# Variants of a minibinder against SecB

The target is the bacterial preprotein translocase subunit SecB.

Target sequence: MNKALQKAIDCLKIRDVYLHSSRASLEDAFEPKYDSDLDKLEVQFKHVVTRSSVLELDEGNRTINLFRVFVELGTRWIISGERKNGDKALEVKAYIEGTMVAEYLMLDDPGPEALNQFAMKNASFHIWPYWREYLTSQSVRMNLPKLVMPTVQFASNQDSD

Starting binder sequence: DSPLELLKPEDITVDGDSVWIDAKPEDFGDVTIGIEQLDEDTLKVTVVNPKGEKKEYIVKKAR

All structures and binding effects described here are predicted by computation, and none has been measured.

## T13Q

Carrying T13Q, the binder is predicted to bind far more weakly than the starting design. T13, in its first strand, only grazes target Q44, and the variant cannot be placed reliably on SecB. So slight a contact does not explain the size of the loss.

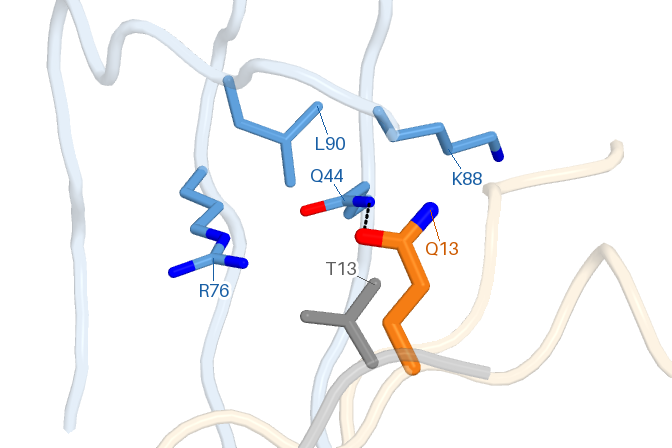
T13Q is shown with target Q44, R76, K88 and L90, the old side chain in gray, the new one in orange and target residues in blue. Here and below, any dashes link polar atoms that lie close in one sampled model; the description keeps to bonds found in a majority of the models.

## D22F

Here D22F is examined, and predicted binding is diminished. Binder D22, in the second strand, lies near the similarly charged target E42. Phenylalanine removes that repulsion yet yields no dependable complex, suggesting that a large aromatic group suits this polar spot poorly.

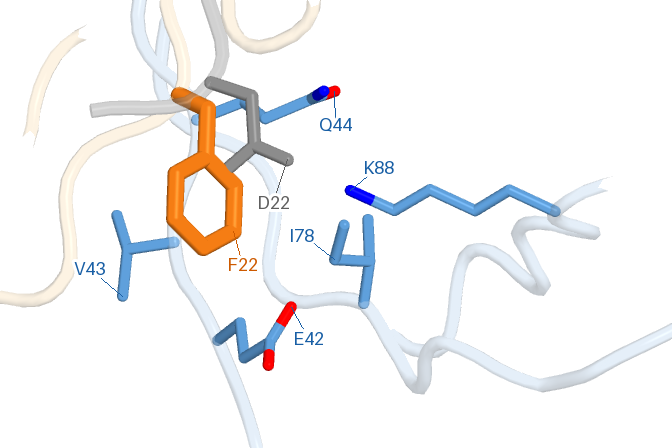
D22F is shown with target E42, V43, Q44, I78 and K88.

## S18Y+V19T

Calculations indicate that S18Y+V19T strongly disfavors complex formation. In the binder's second strand, S18 hydrogen-bonds to target K46, while V19 brushes target F45 and K46. The variant has no well-defined binding mode, and the two mutations' effects cannot be separated.

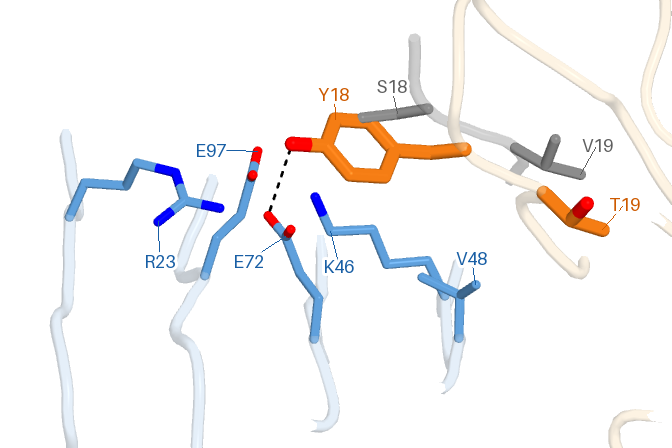
S18Y+V19T is shown with target R23, K46, V48, E72 and E97.

## G29I

With G29I, the binder is essentially unchanged in predicted binding. The loop glycine lightly touches target H47, W128 and P150, whereas isoleucine rests against P150. This nonpolar contact brings no evident benefit, and the starting design remains the running best.

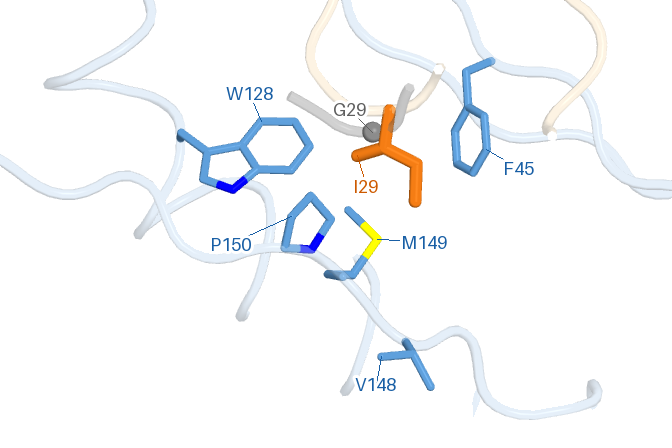
G29I is shown with target F45, W128, V148, M149 and P150.

## I21M+I35L

Here I21M+I35L is examined, and modelled binding is weakened. Binder I21, in the second strand, forms a backbone hydrogen bond with target F45, and I35, in the third, contacts target V48. The variant's placement is uncertain. Both mutations remove β-branching, which generally favors strands, but neither is tested alone.

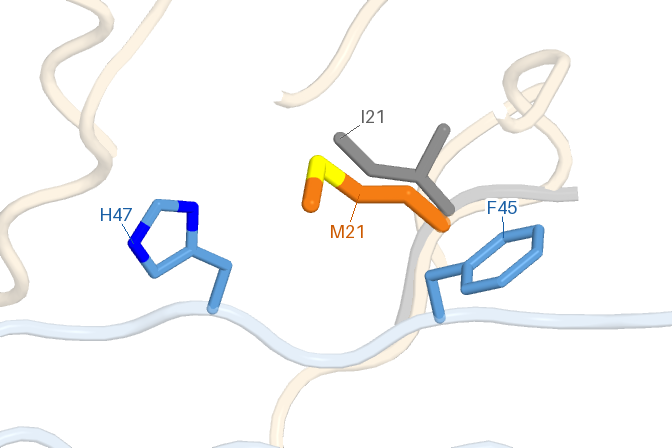
I21M is shown with target F45 and H47.

## W20F

Calculations indicate that W20F disfavors complex formation. From the binder's second strand, W20 lies across target Q44, F45, K46, G74, T75, R76 and E97. Phenylalanine gives no reliable arrangement, perhaps because its smaller ring cannot cover this broad surface.

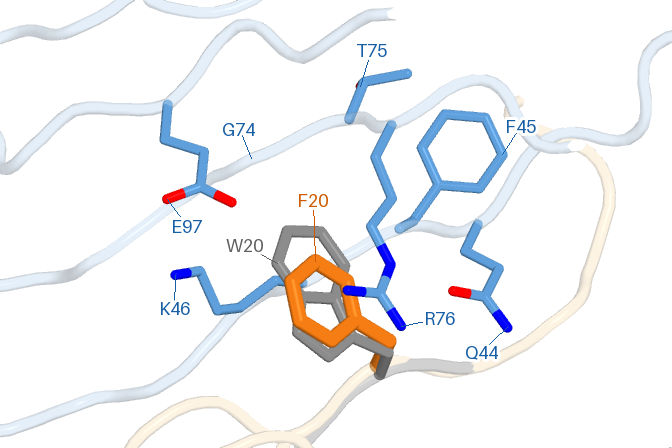
W20F is shown with target Q44, F45, K46, G74, T75, R76 and E97.

## I21P

Carrying I21P, the binder is severely impaired in predicted binding. Binder I21 pairs with the backbone of target F45, while the variant finds no convincing position. Proline lacks an amide hydrogen and distorts strands, so it probably disrupts this pairing.

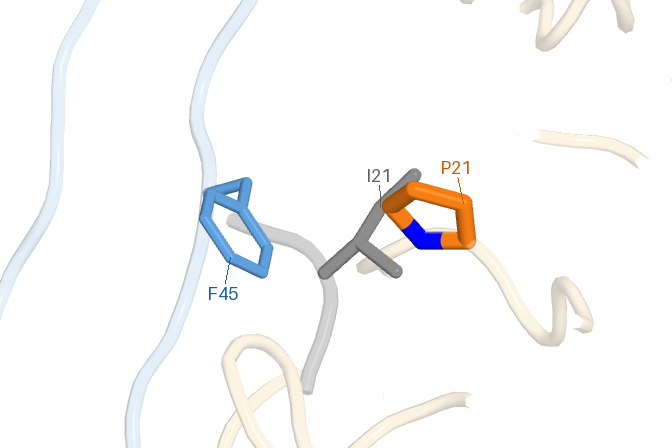
I21P is shown with target F45, the variant superimposed on the earlier design's pose.

## D30L

Here D30L is examined, and predicted binding is enhanced. The aspartate, in a binder loop, contacts target P150, whereas leucine reaches target H47, S124, F125, W128 and V152. A nonpolar side chain plausibly suits this largely aromatic and aliphatic patch, outweighing the loss of a backbone hydrogen bond from binder V31 to target H47. D30L is carried forward.

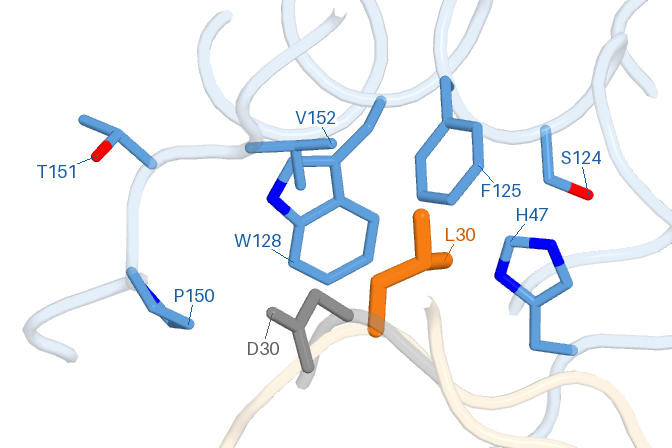
D30L is shown with target H47, S124, F125, W128, P150 and V152.

## F28D+K51T

Calculations indicate that F28D+K51T disfavors binding relative to the running best. Binder loop residue F28 sits against target F45 and M149, while aspartate only skims target P150 and T151. In another loop, threonine meets target A155, where K51 has no steady partner. Binder I35 gains contact with target V48, but binder L30 and P50 lose target S124 and F125, respectively. A charge beside a nonpolar patch may be responsible, although neither mutation is isolated.

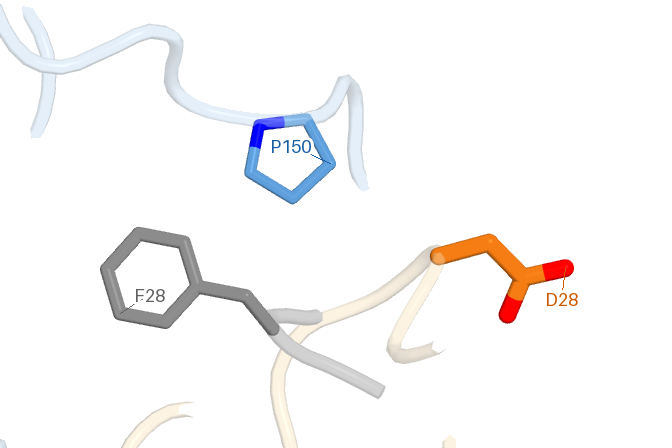
F28D is shown with target P150, the old binder superimposed on the new pose.

## P50D

With P50D, the binder roughly matches the running best in predicted binding. The loop proline leans on target F125, whereas aspartate scarcely reaches target Q153. Binder V31 regains its backbone hydrogen bond to target H47, possibly compensating. The mutation is not kept.

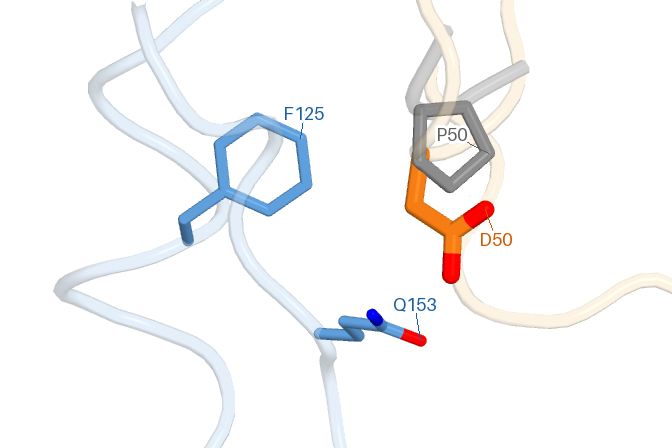
P50D is shown with target F125 and Q153.

## A62L

Here A62L is examined, and computed binding is essentially unaffected. A62, in the binder's C-terminal tail, has no persistent contact, and leucine only grazes target K88. Binder F28 meanwhile loses contact with target F45. The running best stays as it is.

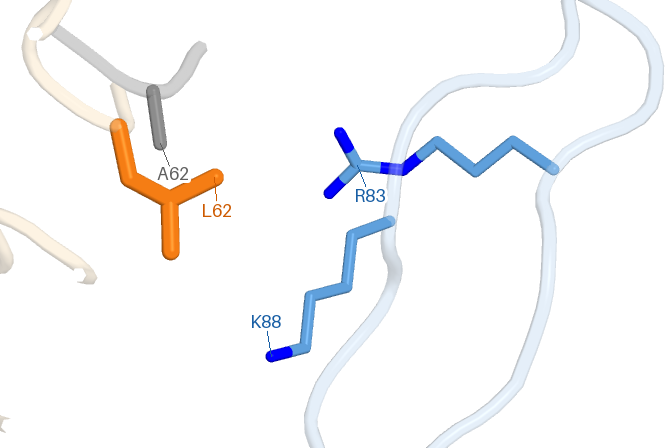
A62L is shown with target R83 and K88.

## W20E

Calculations indicate that W20E strongly disfavors complex formation. The broad footprint of binder W20 gives way to an unresolved binding mode. Although target K46 and R76 offer positive charges, the site appears to need a large, flat ring more than a complementary charge.

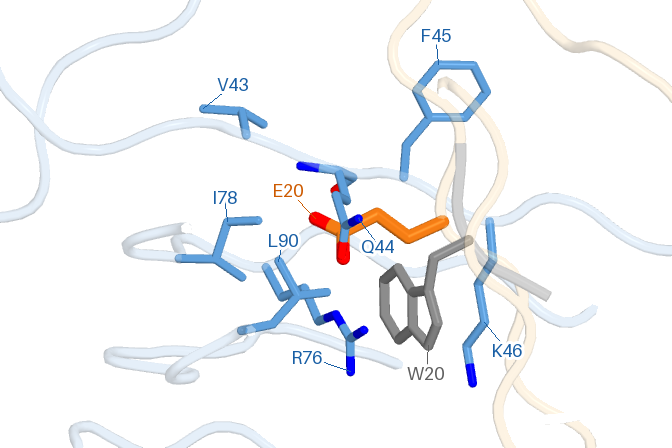
W20E is shown with target Q44, F45, K46 and R76, the variant superimposed on the earlier design's pose.

## T32V+K54E

Carrying T32V+K54E, the binder is improved in predicted binding. In its third strand, T32 lies against target H47, whereas valine forms backbone hydrogen bonds with target H47 and V49 and contacts target V48. In the fifth strand, K54 has no steady partner, but glutamate forms a salt bridge with target K121.

Binder F28, V31 and I33 gain contacts with target W128, H47 and M120, respectively. Binder L30 loses target H47 and S124, and binder D22 loses a salt bridge to target K88. Strand pairing and charge complementarity may both contribute, and the mutations are carried forward together.

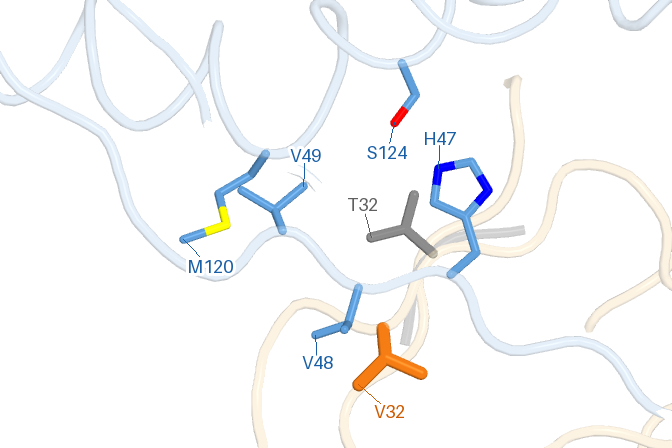
T32V is shown with target H47, V48, V49, M120 and S124.

## D27F

Here D27F is examined, and modelled binding is strengthened. Binder loop residue D27 makes no lasting contact, while phenylalanine settles against target F45, and binder A23 gains contact with target Q44. Bringing the two aromatic residues together probably buries more nonpolar surface. D27F joins the running best.

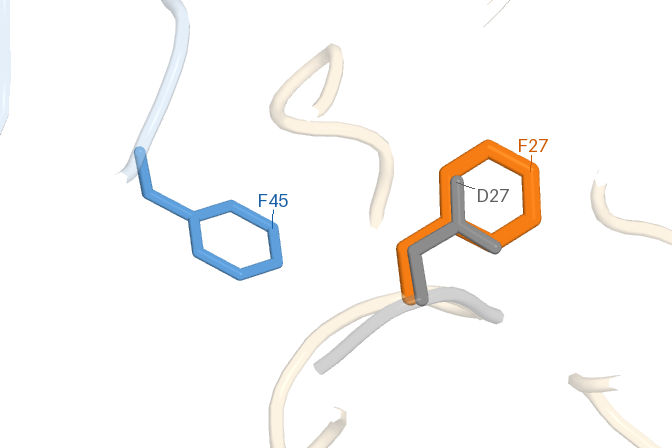
D27F is shown with target F45.

## V32I

Calculations indicate that V32I is about neutral toward complex formation. Isoleucine keeps the backbone hydrogen bonds to target H47 and V49 and the contact with target V48, although binder P50 loses its interactions with target F154 and A155. Either β-branched hydrophobic residue seems to serve, and valine is retained.

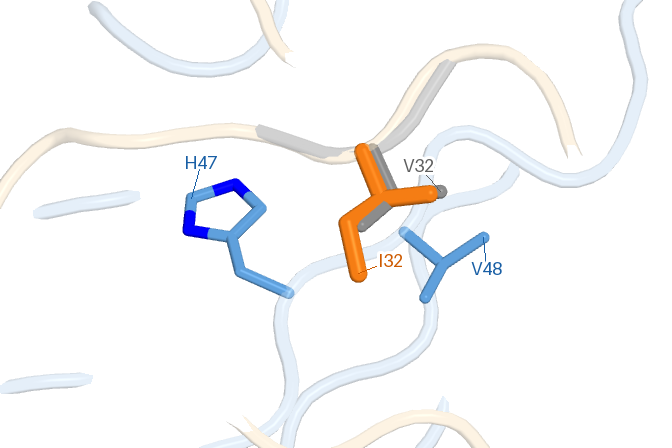
V32I is shown with target H47 and V48.

## F28T

With F28T, the binder is little changed in predicted binding. Binder F28 now contacts target F45, W128, L147 and P150, and threonine keeps only P150. The contacts do not explain this tolerance, but the ring appears dispensable in this background. The mutation is not adopted.

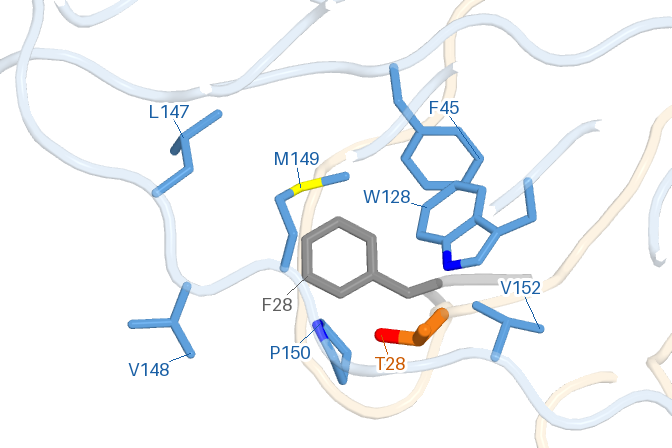
F28T is shown with target F45, W128, L147 and P150.

## F28L+A62L

Here F28L+A62L is examined, and predicted binding is enhanced. Binder L28 keeps target F45, L147 and P150 but gives up W128, while L62 reaches target L90, where alanine has no steady partner. Binder A23 gains target L147, and binder R63 hydrogen-bonds to the backbone of target L90 while approaching the like charge of target R76. A62L alone is neutral in an earlier background, which does not settle its share here. Both mutations are carried forward.

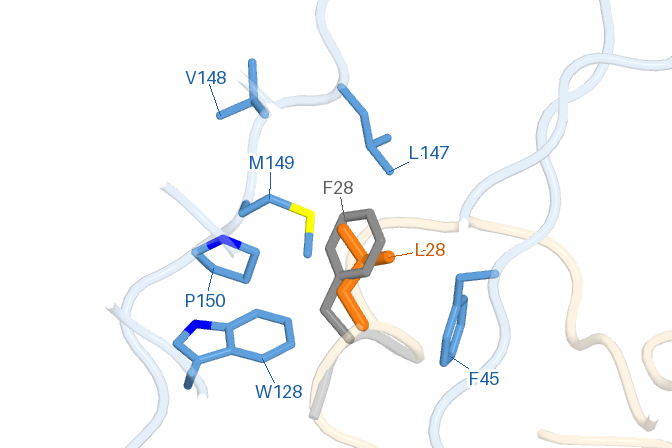
F28L is shown with target F45, W128, L147 and P150.

## R63V

Calculations indicate that R63V has little effect on complex formation. The binder's terminal arginine bonds to the backbone of target L90 but lies near target R76, whereas valine merely brushes target R83. Binder P50 also loses its backbone hydrogen bond with target A155. Relief of repulsion may offset the lost bonds, and R63 is retained.

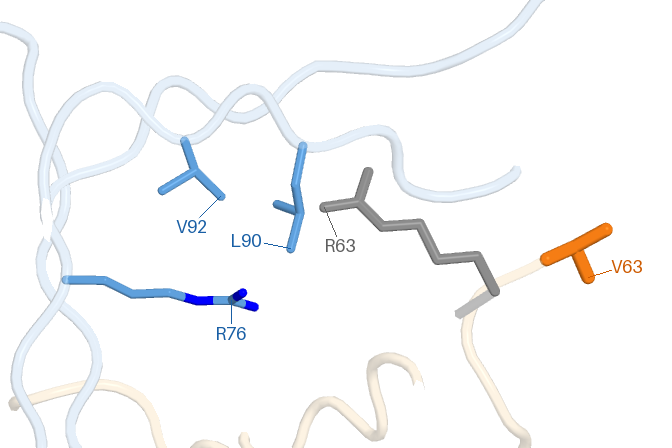
R63V is shown with target R76, L90 and V92.

## D27F+F28L+D30L+T32V+K54E+A62L

The best design overall combines these six mutations. It is predicted to bind far better than the starting design, and its interface is modelled with confidence.

Final binder sequence: DSPLELLKPEDITVDGDSVWIDAKPEFLGLVVIGIEQLDEDTLKVTVVNPKGEEKEYIVKKLR

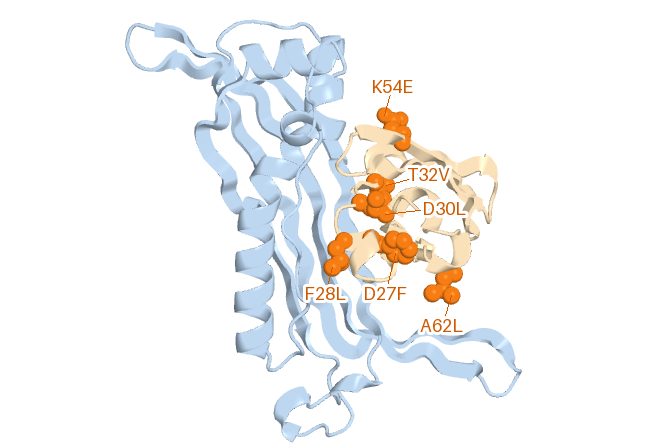
The final complex is shown with the target in pale blue, the binder in pale orange and side chains that differ from the start as orange spheres.

The predictions favor a binder that pairs its backbone with the target strand spanning V43 to V49, through binder I21, A23 and V32. Isoleucine suits binder position 21, and valine or isoleucine suits 32. Position 20 calls for tryptophan, which spreads over two target strands. Nearby, binder T13 and D22 hydrogen-bond to target Q44, and binder D15 forms a salt bridge with target R76.

In the binder's loop, the predictions favor hydrophobic side chains: phenylalanine at 27 against target F45, and leucine at 28 against target F45, L147 and P150, although threonine is tolerated there. Leucine at 30 helps when introduced but is not among the final contacts. Glutamate at 54 facing target K121 and leucine at 62 facing target L90 are favored only as members of paired mutations.

The predictions argue against a smaller or acidic residue at binder position 20, proline at 21, glutamine at 13 and phenylalanine at 22. They also disfavor S18Y+V19T, I21M+I35L and F28D+K51T, without assigning the loss to either member of a pair.